# Replacements in a minibinder against CiaR

The target is CiaR, a two-component system response regulator from Lactobacillales, and the binder is an 85-residue minibinder. All structures and effects on binding here are computed from a model's assessment of the interface, and none is measured.

Target sequence: MRIQALLKRSGKLNDNSITYGDIQVNLATNSTLVDGQEVELLGKEFDLLVYFLQNQNVILPKTQIFDRLWGFDSDTTVSVVEVYISKIRKKLKETKFTSNLQTIRSVGYILKDVD

Starting binder: SKREAEDIIEDNKEEILDEFLDVIEEYAGDFFDKLSESRQDRIMSQFADPLFAPIFQDLYGGMPFEDALENFKERLIELLEEVMQ

This is the structural model for those sequences.
Amino acid sequence: MRIQALLKRSGKLNDNSITYGDIQVNLATNSTLVDGQEVELLGKEFDLLVYFLQNQNVILPKTQIFDRLWGFDSDTTVSVVEVYISKIRKKLKETKFTSNLQTIRSVGYILKDVD
Amino acid sequence: SKREAEDIIEDNKEEILDEFLDVIEEYAGDFFDKLSESRQDRIMSQFADPLFAPIFQDLYGGMPFEDALENFKERLIELLEEVMQ
Repeated sequence: MRIQALLKRSGKLNDNSITYGDIQVNLATNSTLVDGQEVELLGKEFDLLVYFLQNQNVILPKTQIFDRLWGFDSDTTVSVVEVYISKIRKKLKETKFTSNLQTIRSVGYILKDVD
Repeated sequence: SKREAEDIIEDNKEEILDEFLDVIEEYAGDFFDKLSESRQDRIMSQFADPLFAPIFQDLYGGMPFEDALENFKERLIELLEEVMQ
């Protein structure tokens, strides 16, 4: 809630949306548009995208992403983070998200701001 | 060496995962589409975890990356067939 309120005041969140280059995300409908065309991101794919959009210019360790999205009681392992990064990179191919999402080897990922 | 094998995996990780997802879609897409998200995640992590051990062993033993990747794809297809039965 606090991050969304800050984004609204900055003009980056209009009602329930986040804009990042060619990507527009609607938090009320869990929808993702690339240049106005809907791209289907399901469940944790969408949650992962939003997590990065809300934490630009911050290194997100793989363990932190895993804890945030899968929690401690999961039967999954941290390697699922790498799988989901690959899934959203494929679906958001040739977007600002994919070009600005950098792998920090053996640590995690960072999404640079658009600018 | 161990470091060389680790470096090869890290340098090619996106290609390895891209092939992983492509094989799943081609051989088990309909099967996975019927599963809950949590069950998909569990199965994918169970396959992803064994992915790096066999690839590492092949590379550490001196196998070229392309051959190790083909072995990985064959193992993944076999695992998918077992899970779908």

The starting design meets the target with two helices. On binder helix 1, D7 and D11 form salt bridges with target R105, K13 with target E82, E14 with target R89, and D18 and D22 with target K90. Binder L17, F20 and L21 cover the target helix running from E82 to K90.

On helix 2, binder E37 engages both the backbone and the charge of target K44, while binder D41 reaches target K44, W70, V80 and Y84. Binder D49 hydrogen-bonds to target T77 and S79. Each variant is built on the best design so far, called the reference.

## 1. E10K+E14A+L17P+D49E

For this binder, E10K+E14A+L17P+D49E is predicted to hinder binding severely. The variant cannot be placed reliably, so its contacts are unknown. Proline may disrupt helix 1 where L17 rests on target E82 and S86, and alanine cannot keep the salt bridge to target R89, but no replacement is tested alone. The starting design remains the reference.

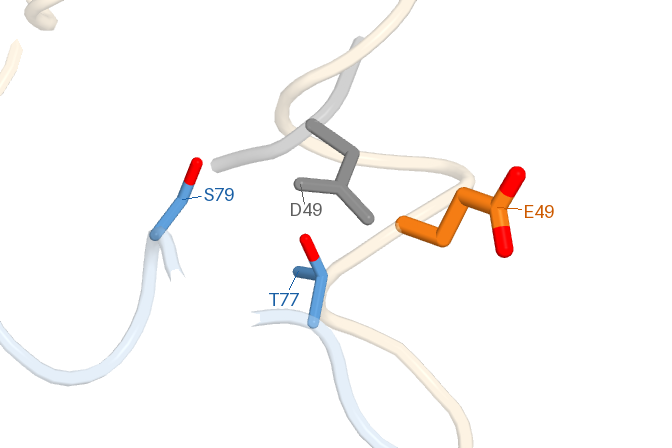
Binder D49E beside target T77 and S79, with the old side chain gray, the new one orange and target residues blue. Throughout, dashed lines are the polar contacts of just the one model drawn; a bond that most other predictions lack is treated as absent in the text.

## 2. E6D+E37K

Predicted binding by the E6D+E37K variant trails that of the reference. Binder K37 only grazes target L42 and G43, giving up the backbone hydrogen bond and salt bridge to target K44, and binder D41 loses its packing on target W70 and V80. Position 6 has little contact to lose, so the charge reversal near a target lysine is the likelier cause. Neither replacement is kept.

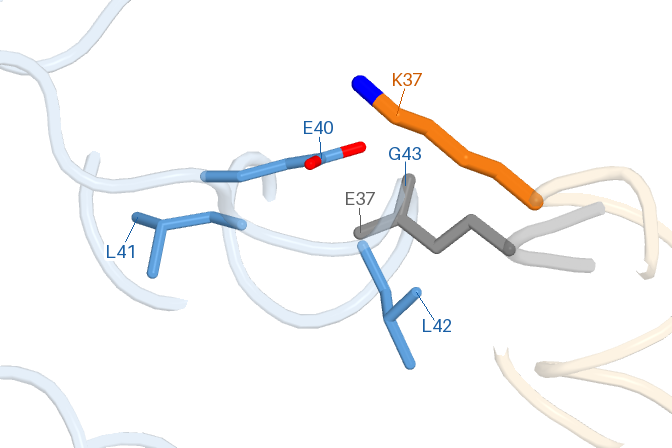
E37K near target E40, L41, L42 and G43, with the old binder laid onto the new pose.

## 3. E6D+I55M

The E6D+I55M variant's modelled grip on the target is tighter than before. Binder D6 skims target R105 as E6 does, and position 55 has no lasting contact with either side chain. Elsewhere, binder S45 gains packing on target V80, and binder Q46 gains a hydrogen bond to the backbone of target D75. Helix 2 may be settling differently, though the replaced residues' own contacts do not explain the gain. Both replacements enter the reference.

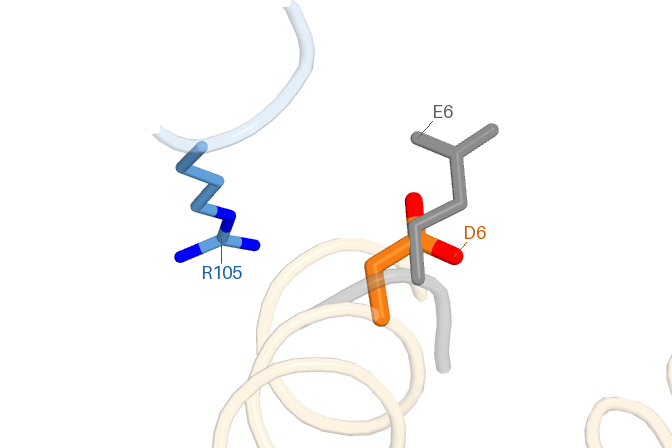
E6D shown with target R105.

## 4. E10I+L17A+S45Q+D49S

The affinity prediction for E10I+L17A+S45Q+D49S is a steep decline from the reference, which stays. No dependable pose emerges. In the reference, binder S45 fits against target T77 and V80, and binder D49 hydrogen-bonds to target T77 and S79. Glutamine could crowd the first site and serine fall short of the second, while A17 offers less packing surface. These effects cannot be separated.

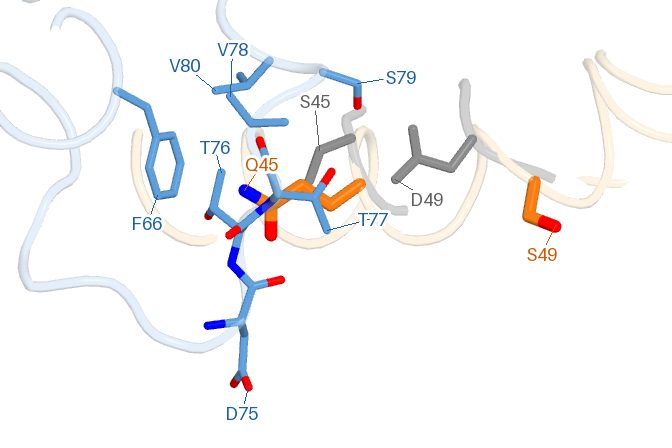
S45Q and D49S laid onto the earlier design's pose, with target F66, D75, T76, T77, V78, S79 and V80.

## 5. K13I+L17M+E37R+S45G

Relative to the reference, K13I+L17M+E37R+S45G greatly weakens the computed association, and the binder sits differently. Binder I13 rests on target E82 and V83 without the former salt bridge, and binder M17 lies on target V83 and K87. On helix 2, R37 loses the hold on target K44, and G45 leaves target T77 and V80. The new nonpolar contacts apparently cannot make up for the lost polar anchors. The variant is dropped.

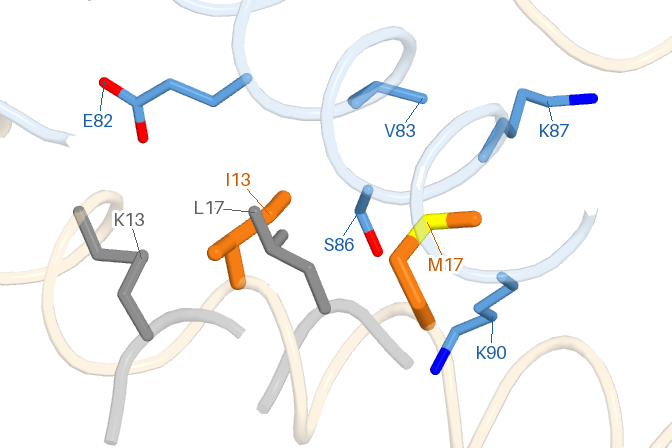
L17M and K13I with target E82, V83, S86, K87 and K90.

## 6. D41K

For this binder, D41K is expected to hinder binding severely. The reference's aspartate pairs with target K44 and hydrogen-bonds to target W70 and Y84. The variant has no trustworthy placement, but a long, positive side chain would plausibly crowd these aromatic rings and repel the target lysine. The reference is unchanged.

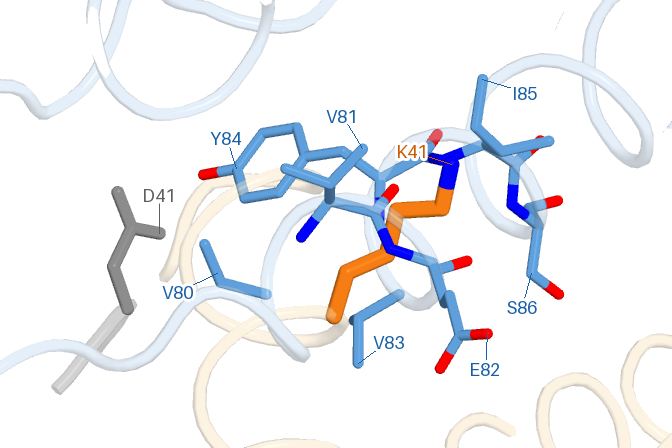
D41K laid onto the earlier design's pose, with target V80, V81, E82, V83, Y84, I85 and S86.

## 7. E37Q

Computed binding by the E37Q variant falls far behind that of the reference. Binder Q37 hydrogen-bonds to target Y84 but loses the backbone hydrogen bond and salt bridge to target K44. Binder F20 also comes off target V83, and binder S45 off target T77. Glutamine is nearly the size of glutamate, so the charged carboxylate seems to be what this site needs. E37 stays.

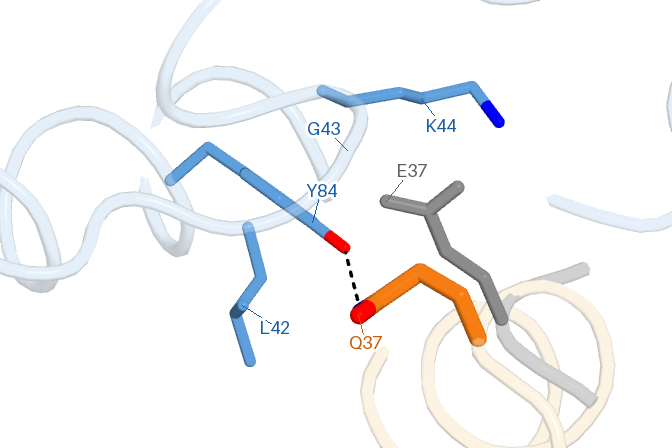
E37Q with target L42, G43, K44 and Y84.

## 8. E10A

The E10A variant's predicted grip is about as tight as before. Alanine still lies against target R105 and removes a negative charge close to target E82. That repulsion may be minor, or offset by glutamate's attraction to the arginine. The reference keeps E10.

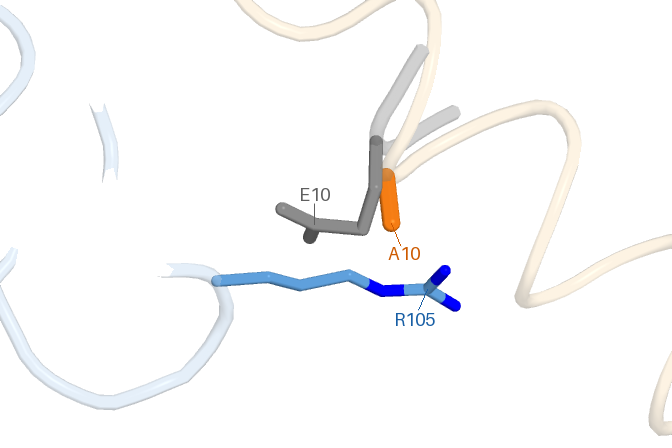
E10A beside target R105.

## 9. D6E+R42K+M44E+Q46R

For D6E+R42K+M44E+Q46R, the computed affinity declines from the reference. New salt bridges join binder K42 to target D75 and binder E44 to target K87. However, binder R46 loses the backbone hydrogen bond to target D75, binder D41 loses its salt bridge to target K44, and binder F20 leaves target V83. The added charge pairs seem not to repay the disturbance, and none of the replacements is kept.

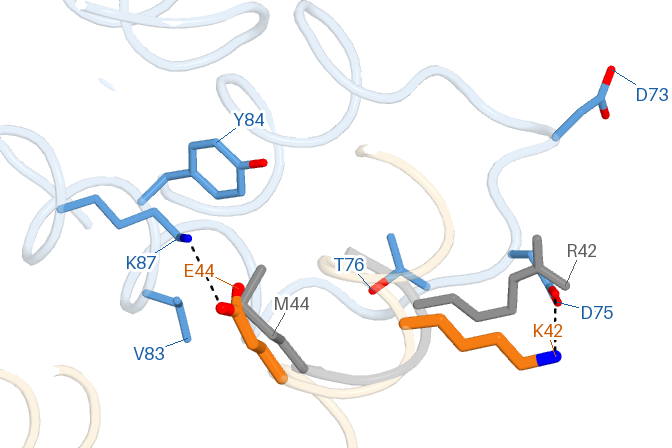
M44E and R42K with target D73, D75, T76, V83, Y84 and K87.

## 10. E19D+D41A+A48L+F52L

Relative to the reference, E19D+D41A+A48L+F52L strengthens the predicted association. Binder A41 gives up the aspartate's polar network and simply rests on target Y84. Binder L48 lightly brushes target S79 and V83, while binder D19 and L52 make no persistent contact.

Binder E37 loses its salt bridge to target K44 but adds packing on target L42 and a hydrogen bond to the backbone of target G43. Binder L17 regains target S86. A smaller residue at 41 may let helix 2 reseat, but no single replacement can take the credit. All four carry forward.

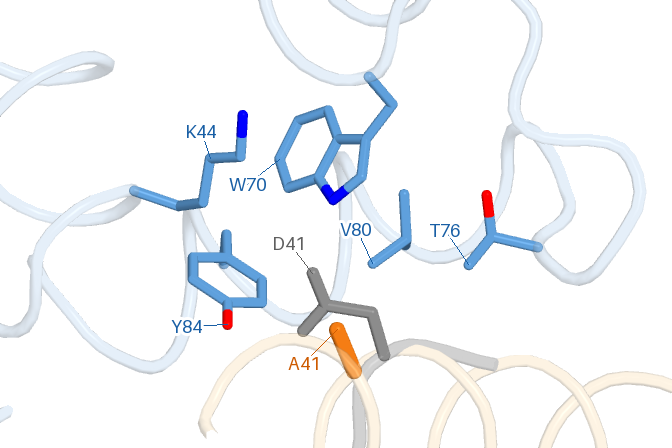
D41A with target K44, W70, T76, V80 and Y84.

## 11. L17Q+E37I

In this binder, L17Q+E37I is predicted to impair binding greatly, and the pose becomes uncertain. Isoleucine cannot reproduce the hydrogen bonds from binder E37 to target Y84 and the backbone of target G43 and K44. Glutamine puts a polar group where binder L17 lies against target E82 and S86. Either could be responsible, and both are discarded.

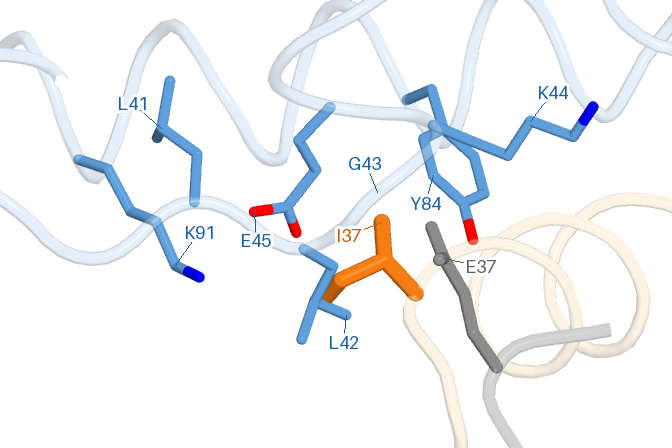
E37I laid onto the earlier design's pose, with target L41, L42, G43, K44, E45, Y84 and K91.

## 12. E10P

Modelled binding by the E10P variant lags far behind that of the reference. Binder position 10 loses target R105, binder L17 loses target S86, and binder Q46 no longer bonds to target D75. Since alanine is tolerated here in variant 8, the likely problem is proline itself, which lacks a backbone amide hydrogen and can distort helix 1. The reference stands.

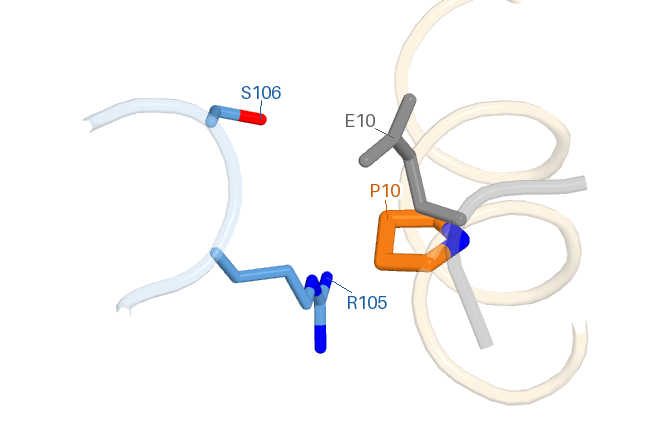
E10P with target R105 and S106.

## 13. P50K

The P50K variant's computed grip is tighter than before. Neither side chain holds a contact with the target, but nearby binder S45 and D49 both gain packing on target T77, while binder E37 loses its packing on target Y84. Removing a proline plausibly makes helix 2 more regular and presents its neighbours better to the target loop. P50K joins the reference.

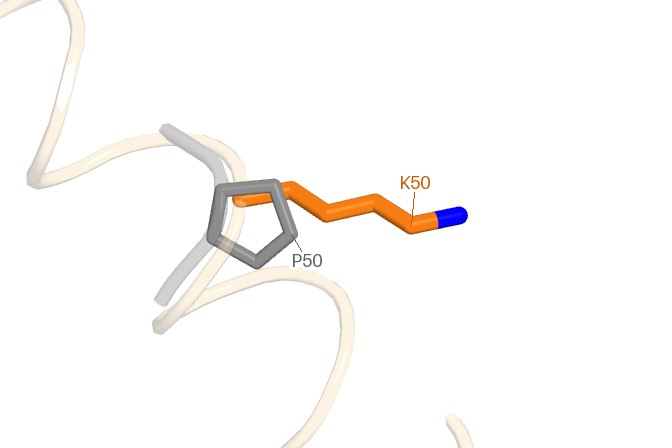
P50K on the binder, with no target residue close enough to be drawn.

## 14. E14N

Predicted affinity for E14N shows no real departure from the reference. Binder E14 forms a salt bridge with target R89 in the starting design but by now only grazes it, as does asparagine. There appears to be little left to lose, and E14 is retained.

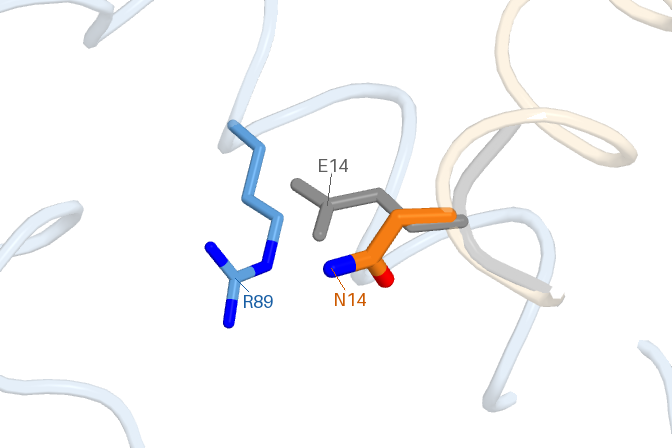
E14N beside target R89.

## 15. E10Q+R42K

Relative to the reference, E10Q+R42K leaves the modelled association essentially unaltered. Binder Q10 removes the like charge near target E82 and leans on target R105. Binder K42 stays against target D75 but lacks the arginine's salt bridge to target D73. The effects may be small or may cancel, and the pair is not adopted.

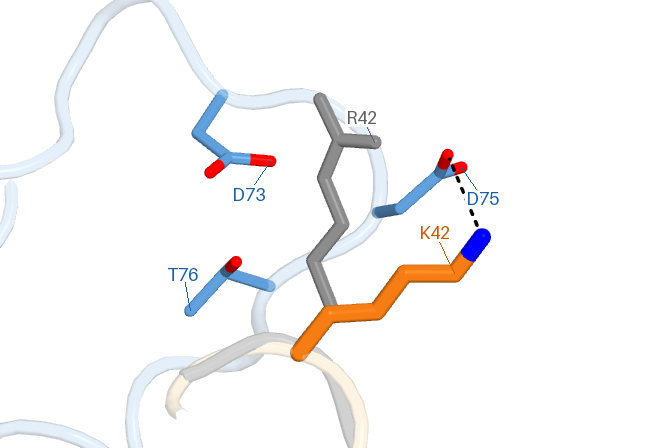
R42K with target D73, D75 and T76.

## 16. A41D+L48A

For this binder, A41D+L48A is computed to be binding-neutral. Restored binder D41 recovers its bonds to target K44, W70 and Y84. Binder E37 regains its salt bridge to target K44 but loses its hydrogen bonds to target G43 and Y84, and binder position 48 stays marginal. The two arrangements seem comparable, which cautions against crediting variant 10 to D41A. The reference does not change.

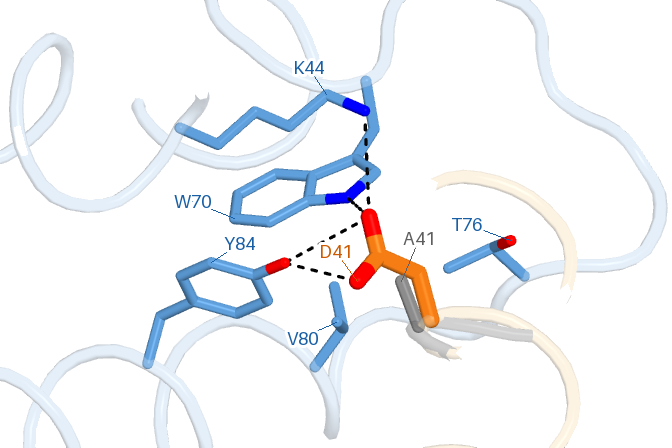
A41D with target K44, W70, T76, V80 and Y84.

## The final design

The best design is variant 13, which carries E6D+E19D+D41A+A48L+P50K+F52L+I55M. It is predicted to bind far better than the start, and its interface is modelled with confidence.

Final binder: SKREADDIIEDNKEEILDDFLDVIEEYAGDFFDKLSESRQARIMSQFLDKLLAPMFQDLYGGMPFEDALENFKERLIELLEEVMQ

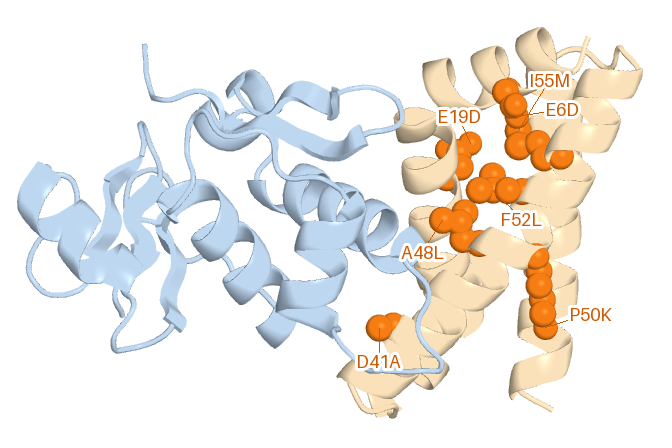
The whole final complex, with the target pale blue, the binder pale orange and side chains that differ from the start as orange spheres.

## What CiaR wants from a binder

The predictions favor glutamate at binder position 37, hydrogen-bonded to the target backbone at G43 and K44. Every variant replacing it fares worse, including glutamine alone, although its salt bridge appears dispensable. Binder position 41 accepts alanine or aspartate against target Y84. Further along helix 2, the favored designs keep a small S45 and polar Q46 and D49 against target D75 to S79, with binder M44 on target V83 and K87, though these positions are only changed in combination.

On helix 1, they keep nonpolar L17 and L21 against the target helix, K13 opposite target E82, and acidic D7, D11, D18 and D22 facing target R105 and K90. That pattern rests mainly on modelled contacts. Binder positions 10 and 14 tolerate some variation.

The predictions argue against lysine at binder position 41, losing the carboxylate at 37, and proline within either interface helix. Positions away from the target also deserve attention, since replacing the proline at 50 alone improves predicted binding.